# Mutating a minibinder against an ascorbate-specific PTS EIIA component

The target is the ascorbate-specific PTS system EIIA component from unclassified Anaerolineae, or possibly one domain of it.

Target sequence: MVLRKPDAKASSLSSMLTKETIKLGVRARDWRDAVREAGRLLVDSGGAEERYIEAMIAMVEEIGPYIVIAPGVALPHARPEDGVKRPCLSLLMLDPAIGFGNEHNDPVSLVIAFGAPESQKHLDALRDVARLLEDSERLERLRSAASADEVLEVVSAARY

Starting binder sequence: ELERLSPEEFAEALDAVRRAEADEELFIRALEFVEDAEWEGRGEPEELAEQFQVIIDALRHHRR

The predicted pose of the binder on its target:
Amino acid sequence: MVLRKPDAKASSLSSMLTKETIKLGVRARDWRDAVREAGRLLVDSGGAEERYIEAMIAMVEEIGPYIVIAPGVALPHARPEDGVKRPCLSLLMLDPAIGFGNEHNDPVSLVIAFGAPESQKHLDALRDVARLLEDSERLERLRSAASADEVLEVVSAARY
Amino acid sequence: ELERLSPEEFAEALDAVRRAEADEELFIRALEFVEDAEWEGRGEPEELAEQFQVIIDALRHHRR
Repeated sequence: MVLRKPDAKASSLSSMLTKETIKLGVRARDWRDAVREAGRLLVDSGGAEERYIEAMIAMVEEIGPYIVIAPGVALPHARPEDGVKRPCLSLLMLDPAIGFGNEHNDPVSLVIAFGAPESQKHLDALRDVARLLEDSERLERLRSAASADEVLEVVSAARY
Repeated sequence: ELERLSPEEFAEALDAVRRAEADEELFIRALEFVEDAEWEGRGEPEELAEQFQVIIDALRHHRR
């Protein structure tokens, strides 16, 4: 049987996120702890080296919490050359939500960390996450997910 | 595809983003410019953070 190639808008999120890179109900001490937990999932999955975790923290320390991009949502990321081995994404749901220092979007309960080894794939991941966050129903379902399988279902939805 | 934006092209792109006149490719090129600036330490951190947020918000609300 010849399978059709999926549509181009089948998101890179669904191909990078697995049950092993999803953690729900996480208690973080502070935003650095949350970024380390999310980055640990990237490292443990083989997508990034340890130094990528510190690079993500350094960007927030240098520029401020610009990666808190929507109410309750942080998108930690650093440069492709900061130790990314392959496209990777993790999703961490915090309980309770915590402050990252972003006056408009704090507190954060959803942390989506990602890395891509090439500039274009990096930009594609940013676009795909931004698009996920535009859909308030999907975002609400994501925030209320009780299992990694629910998270994967929400993230993998194709658009027409 | 658009090449990397010059500073002048970026200023025009950001204006278009703010007026809801940008298409998806222009959003992506504007994001690339801001992240390159962050990467290279070019510009004021607070301005870069604001520009990043403006572009991301526009992309989040942009309908196909």

All structures and binding effects described here are computed predictions, not measurements.

## Round 1: Ile56Tyr

Would the binder bind better or worse after Ile56Tyr? Far worse, the prediction says. In helix 3, Ile56 rests against target Ile69. The tyrosine variant has no reliable pose, so contacts cannot explain the drop. The starting sequence remains the working design.

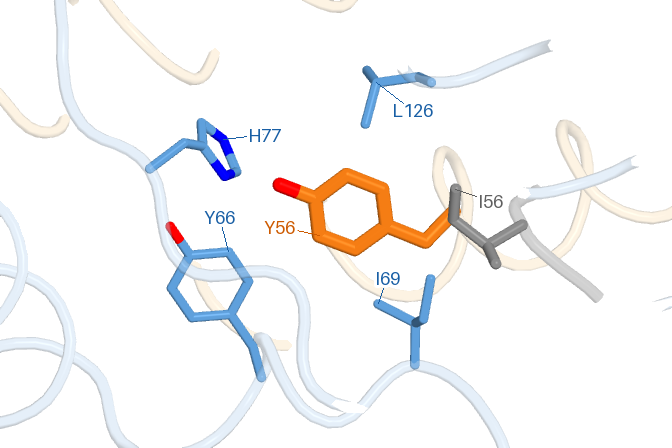
Ile56Tyr near target Tyr66, Ile69 and Leu126, with the old side chain gray, the new one orange and target residues blue. Only one of the repeated predictions is pictured each time, with dashes for its possible hydrogen bonds; the text goes by what most predictions agree on, which may be fewer bonds.

## Round 2: His62Asn

How does His62Asn alter recognition of the target? Predicted recognition worsens. This loop histidine grazes target Glu134, whereas asparagine grazes target Arg131, and binder Ile56 gains contact with target Leu126. These shifts do not explain the decline. His62 stays.

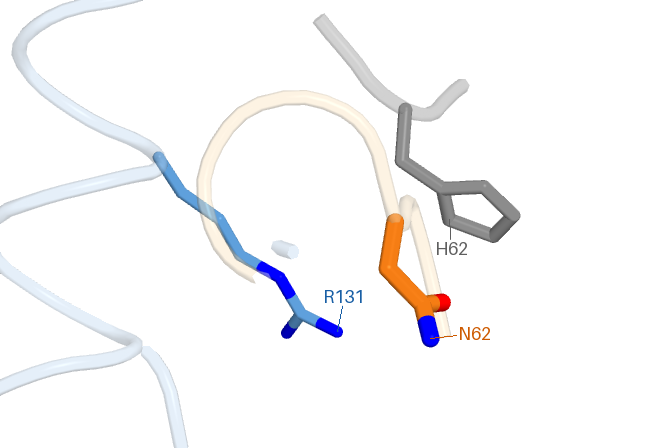
His62Asn beside target Arg131.

## Round 3: Glu24Tyr

Does Glu24Tyr make the association less stable? Yes, far less stable in the model. Glu24, in helix 2, lies against target Arg127 and forms salt bridges with it and Arg131. The variant cannot be placed confidently, plausibly because tyrosine lacks the matching charge. Glu24 stays.

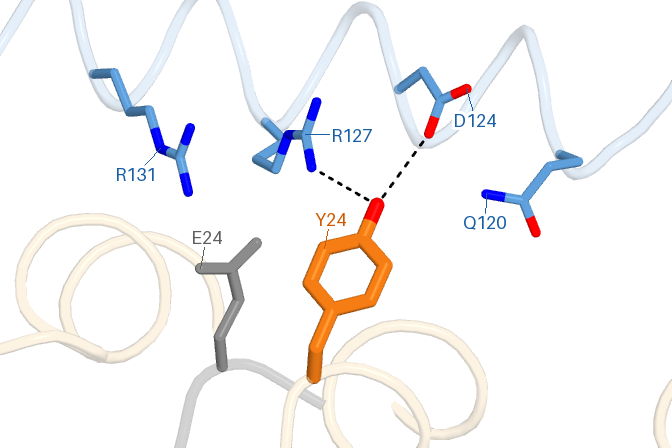
Glu24Tyr near target Arg127 and Arg131.

## Round 4: Glu35Leu + Asp57Ala

Does Glu35Leu + Asp57Ala hold the target more firmly than the working design? No, the predicted hold is weaker. Glu35 in helix 2 hydrogen-bonds to target His77 and His122, while Asp57 in helix 3 only brushes target Ile69. No dependable pose emerges. Leucine cannot make those bonds, but either mutation could be responsible, and neither is kept.

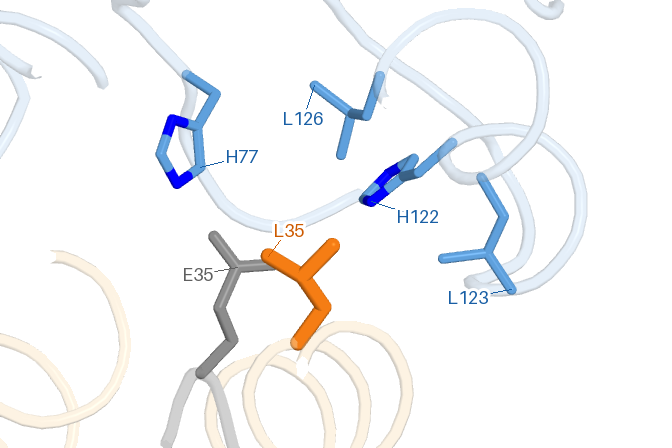
Glu35Leu near target His77 and His122.

## Round 5: Ile28Leu

Does Ile28Leu improve complementarity with the target? Yes, predicted binding improves greatly. In helix 2, isoleucine touches target Leu123 and Arg127, while leucine keeps only Arg127. Binder Gln53 shifts its hydrogen bonding from the backbone of target Ile69 to that of Tyr66 and Val68, and binder Arg60 gains a bond to the target's Leu133 backbone. Moving the side-chain branch outward may let the helices settle better. This becomes the working design.

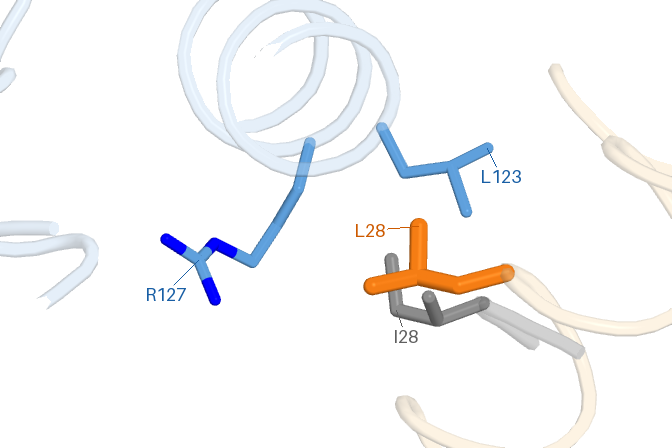
Ile28Leu beside target Leu123 and Arg127.

## Round 6: Glu38Leu + Leu59Glu

Before Glu38Leu + Leu59Glu goes on the order sheet, does it hurt binding? Yes, binding is expected to suffer. Position 38 in helix 2 still meets target Ile63 and Tyr66. Position 59 in helix 3 keeps target Arg127 and Ala130 and adds a salt bridge to Arg131, but binder Gln53 reverts to its earlier bonding. The bridge may not repay placing a charge against alanine, though neither mutation is isolated. Both are dropped.

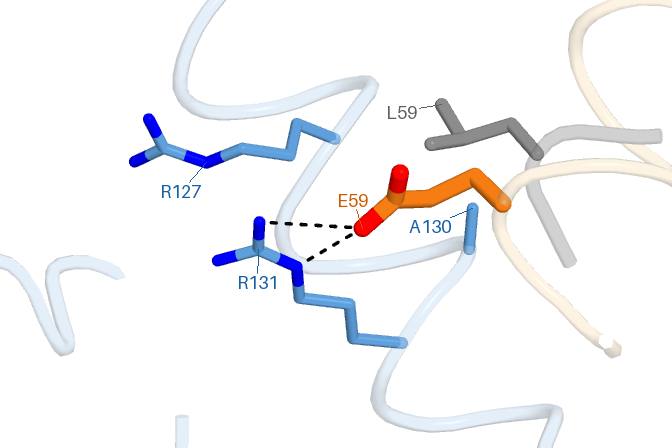
Leu59Glu near target Arg127, Ala130 and Arg131.

## Round 7: Phe52Ile

Would binding be better or worse after Phe52Ile? Much worse, by prediction. Phe52 in helix 3 leans on target Tyr66, and the variant finds no convincing pose. A shorter, branched side chain probably cannot replace the ring's broad surface. Phe52 stays.

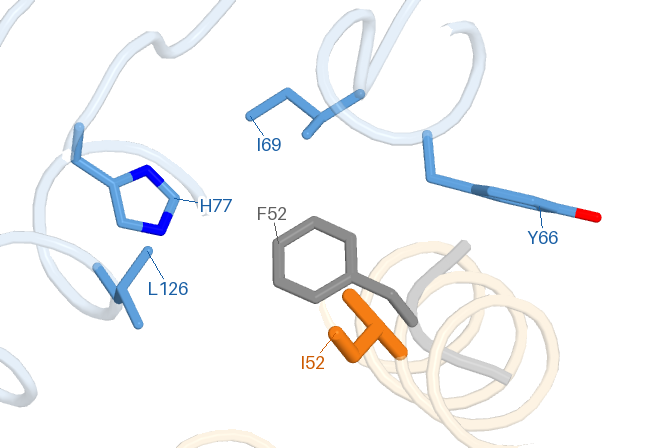
Phe52Ile near target Tyr66 and Ile69.

## Round 8: Arg64Gln

What does Arg64Gln do to recognition? Modelled recognition worsens. The binder's terminal arginine sits against the like-charged target Arg131 but also forms a salt bridge with target Glu134. Glutamine keeps the packing and removes both charge interactions, while binder Arg60 loses its bond to target Leu133. The attraction seems to outweigh the repulsion, and Arg64 stays.

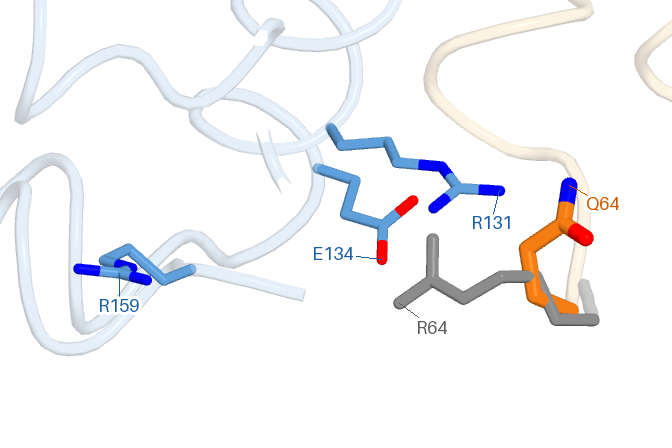
Arg64Gln near target Arg131, Glu134 and Arg159.

## Round 9: Glu32Asp + Glu35Gln

Does Glu32Asp + Glu35Gln destabilise the association? Yes, computed stability falls sharply. Both helix 2 positions keep their target partners: Leu123 for position 32, and His77 and His122 for position 35. However, binder Gln53 and Arg60 lose their bonds to the target backbone. Reach at 32 or charge at 35 may matter, and both glutamates stay.

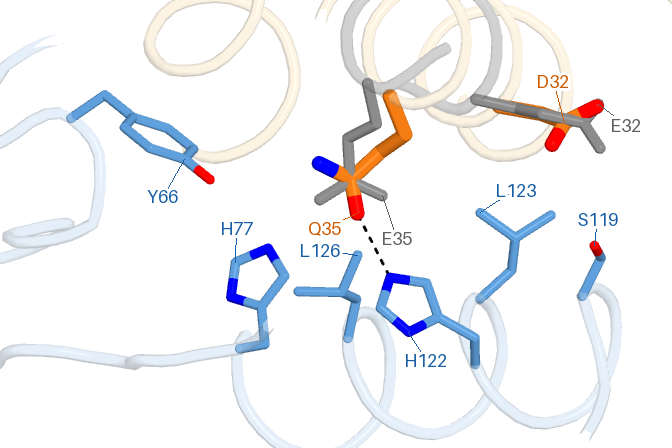
Glu32Asp + Glu35Gln near target His77, His122 and Leu123.

## Round 10: Glu32Gln + Ala49Ile

Is the target bound more firmly with Glu32Gln + Ala49Ile? No, far less firmly in the prediction. Gln32 still touches target Leu123. In helix 3, Ala49 hardly reaches target Ile63 and Tyr66, whereas isoleucine presses on both and on Gly64. Binder Gln53 changes partners and binder Arg64 loses its salt bridge. Crowding at 49 or lost charge at 32 could explain this. Neither mutation is kept.

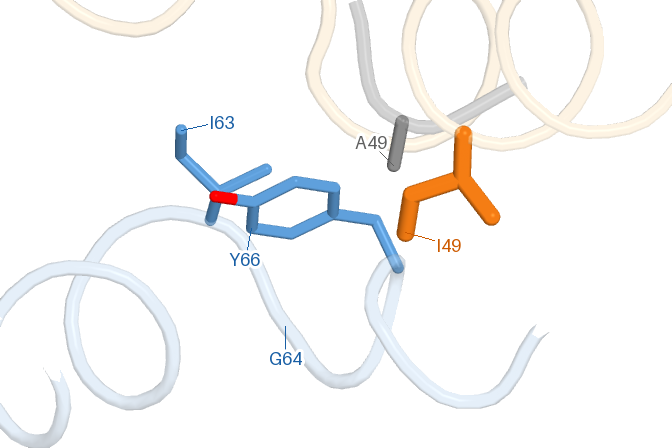
Ala49Ile near target Ile63, Gly64 and Tyr66.

## Round 11: Trp39Asp + Arg60Asn

Does Trp39Asp + Arg60Asn improve the fit? No, predicted binding worsens greatly. Trp39 in helix 2 covers target Met59, Ala78, Arg79, Pro80 and His122. Arg60 in helix 3 lies along target Ala70 and Ala130 and bonds to the Leu133 backbone. The variant has no trustworthy pose, probably because short polar side chains cannot span these surfaces. Both originals stay.

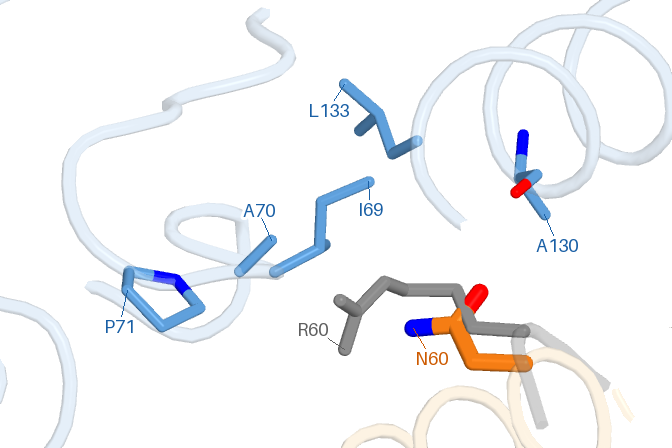
Arg60Asn, laid onto the earlier design's pose, near target Ala70, Ala130 and Leu133.

## Round 12: Glu38Met

Before ordering Glu38Met, should we expect it to hurt binding? No, it is predicted to help. Methionine keeps glutamate's contacts with target Ile63 and Tyr66 and also reaches Met59. The backbone of binder Leu59 gains a hydrogen bond to target Arg131. A flexible, uncharged chain likely suits this greasy patch, and Met38 joins the working design.

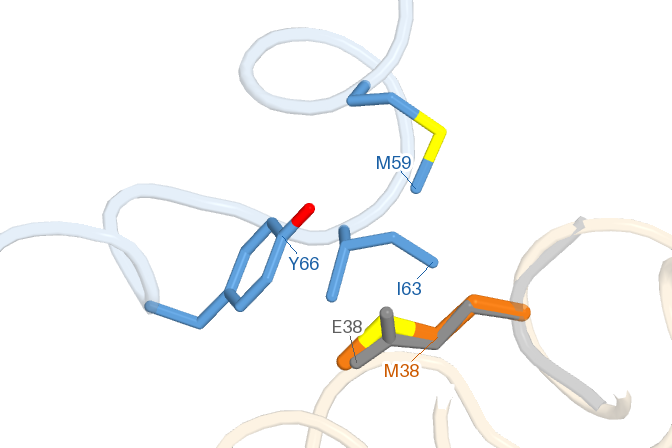
Glu38Met near target Met59, Ile63 and Tyr66.

## Round 13: Glu35Leu + Met38Val

Would the binder do better or worse with Glu35Leu + Met38Val? Far worse, according to the model. Leu35 gives up the hydrogen bonds to target His77 and His122 and scarcely meets them. Val38 retains target Met59 and Ile63 but loses Tyr66, as does binder Gln53. Both mutations may contribute, and both are discarded.

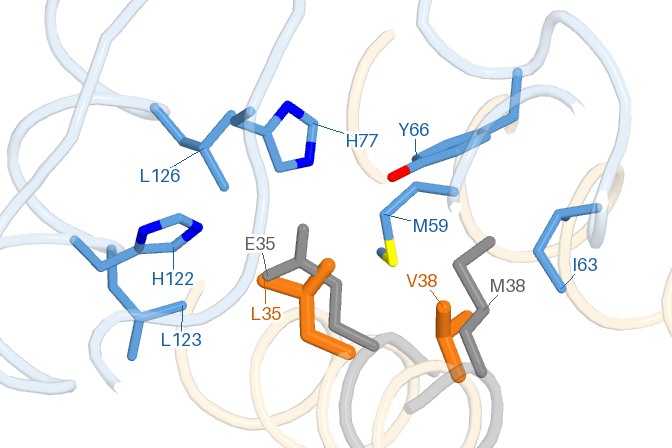
Glu35Leu + Met38Val near target Met59, Tyr66, His77 and His122.

## Round 14: Gln53Ile

How does Gln53Ile change recognition? Predicted recognition is about the same. At this helix 3 position, isoleucine still contacts target Tyr66 but cannot bond to the Tyr66 and Val68 backbone. Those bonds therefore seem dispensable, which cautions against using them to explain earlier rounds. The working design keeps Gln53.

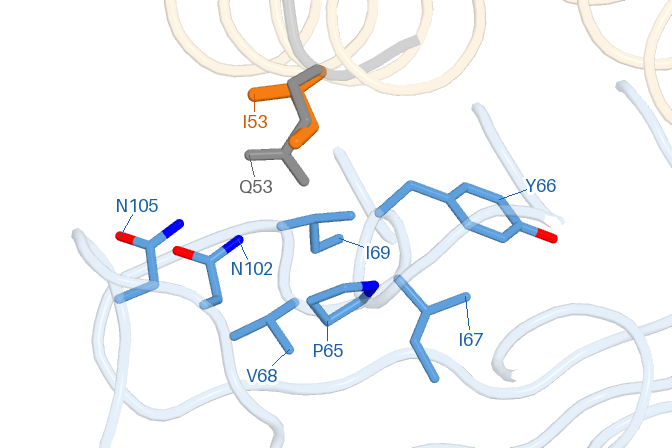
Gln53Ile near target Tyr66, Val68 and Ile69.

## Round 15: Phe52Met

Does Phe52Met make the complex less stable? Yes, its predicted stability drops steeply. Methionine still touches target Tyr66, but binder Glu35, Met38 and Trp39 lose packing against target His122, Met59 and Pro80, respectively. Together with Phe52Ile, this suggests that the ring's shape matters beyond its hydrophobicity. Phe52 stays.

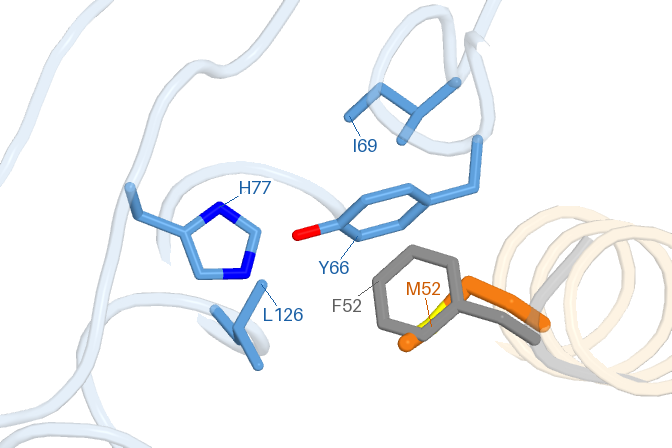
Phe52Met near target Tyr66 and Ile69.

## Round 16: Glu24Leu

Does Glu24Leu tighten the working design's hold? No, the modelled hold loosens. Leucine preserves packing against target Arg127 but forfeits the salt bridges to it and Arg131. As with tyrosine, the missing negative charge is the likely cause. Glu24 stays.

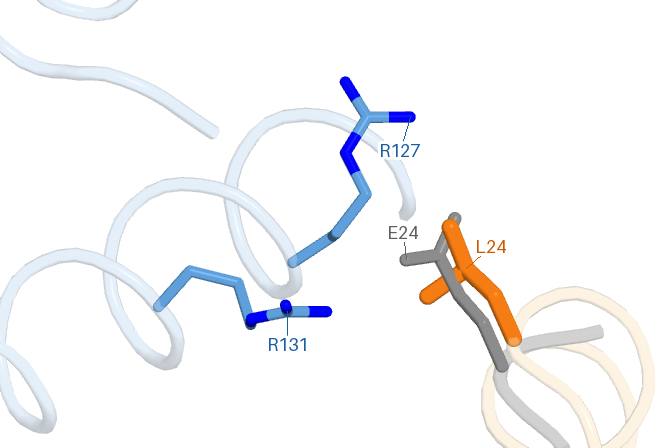
Glu24Leu beside target Arg127 and Arg131.

## Round 17: Met38Arg

Does Met38Arg improve complementarity? No, computed binding is far worse. Arginine touches the same target residues as methionine: Met59, Ile63 and Tyr66. Since glutamate also trails methionine, this patch probably disfavors charge of either sign. Met38 stays.

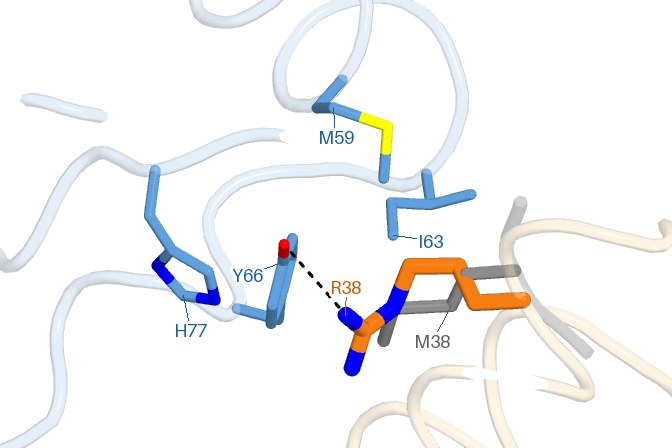
Met38Arg near target Met59, Ile63 and Tyr66.

## Round 18: Gln53Val + Arg60Phe

If we order Gln53Val + Arg60Phe, will binding suffer? Yes, severely, the prediction says. Val53 has no lasting target contact. Phe60 spreads over target Ile69, Ala70, Ala130, Leu133 and Glu134 but loses arginine's bonds to the Ile69 and Leu133 backbone. Because position 53 tolerates isoleucine, Arg60Phe is the likelier cause, though it is untested alone. Neither is kept.

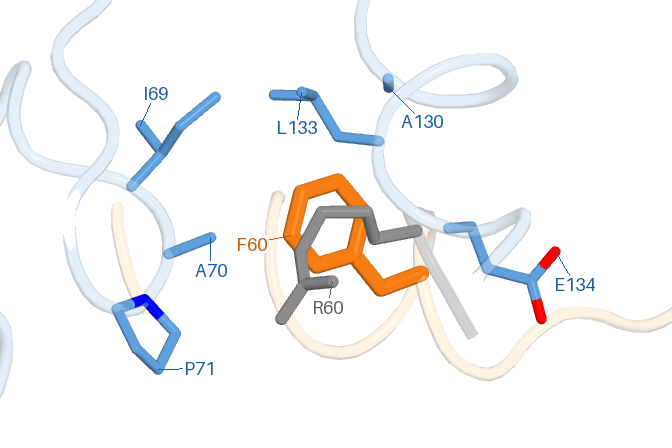
Arg60Phe near target Ile69, Ala70 and Leu133.

## Round 19: Ala20Gly + Ile56Tyr

Would the binder bind better or worse after Ala20Gly + Ile56Tyr? Better, by prediction. Loop position 20 makes no persistent target contact as either residue. Ile56 touches only target Ile69, while tyrosine also reaches Leu126 and Ala130 and hydrogen-bonds to their backbones. Both mutations enter the working design.

The same tyrosine fares far worse in round 1. Gly20, Leu28 or Met38 may help accommodate it, but no variant separates their effects.

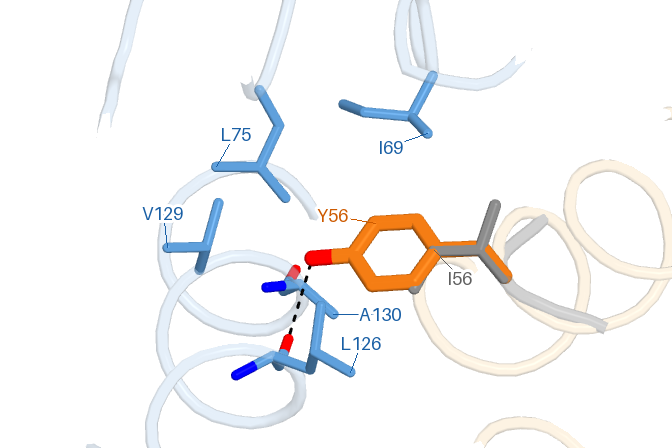
Ile56Tyr near target Ile69, Leu126 and Ala130.

## Ala20Gly + Ile28Leu + Glu38Met + Ile56Tyr

The best design overall carries these four mutations. It has a confidently modelled interface and is predicted to bind far better than the start.

Final binder sequence: ELERLSPEEFAEALDAVRRGEADEELFLRALEFVEDAMWEGRGEPEELAEQFQVIYDALRHHRR

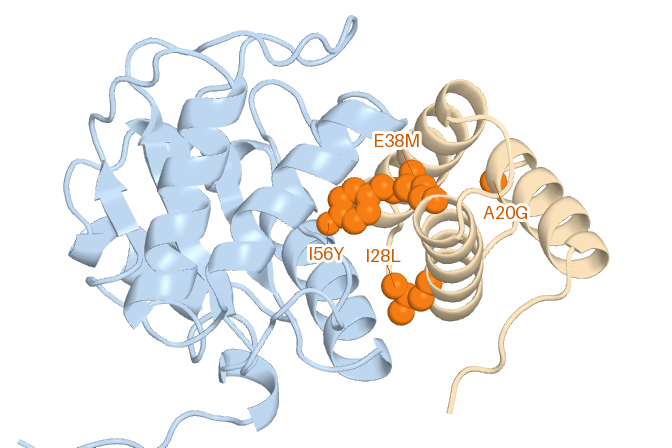
The whole final complex, with the target pale blue, the binder pale orange and side chains that differ from the start as orange spheres.

## What this target wants

On binder helix 2, the predictions favor glutamate at 24 facing target Arg127 and Arg131, leucine at 28, and methionine at 38 on target Met59, Ile63 and Tyr66. Paired mutations also support keeping binder Glu32, the broad ring of Trp39, and Glu35 against the target's histidines.

On helix 3, they favor phenylalanine at 52 against target Tyr66 and, alongside the other final mutations, tyrosine at 56 reaching the target backbone. Binder Ala49, Leu59 and Arg60 appear worth keeping, again on paired evidence, while position 53 accepts glutamine or isoleucine. In the binder's tail, they prefer His62 and Arg64.

The predictions argue against removing the charge at 24, placing one at 38, replacing the ring at 52, or trading the hydrogen-bonding side chains at 35 and 60 for greasy ones.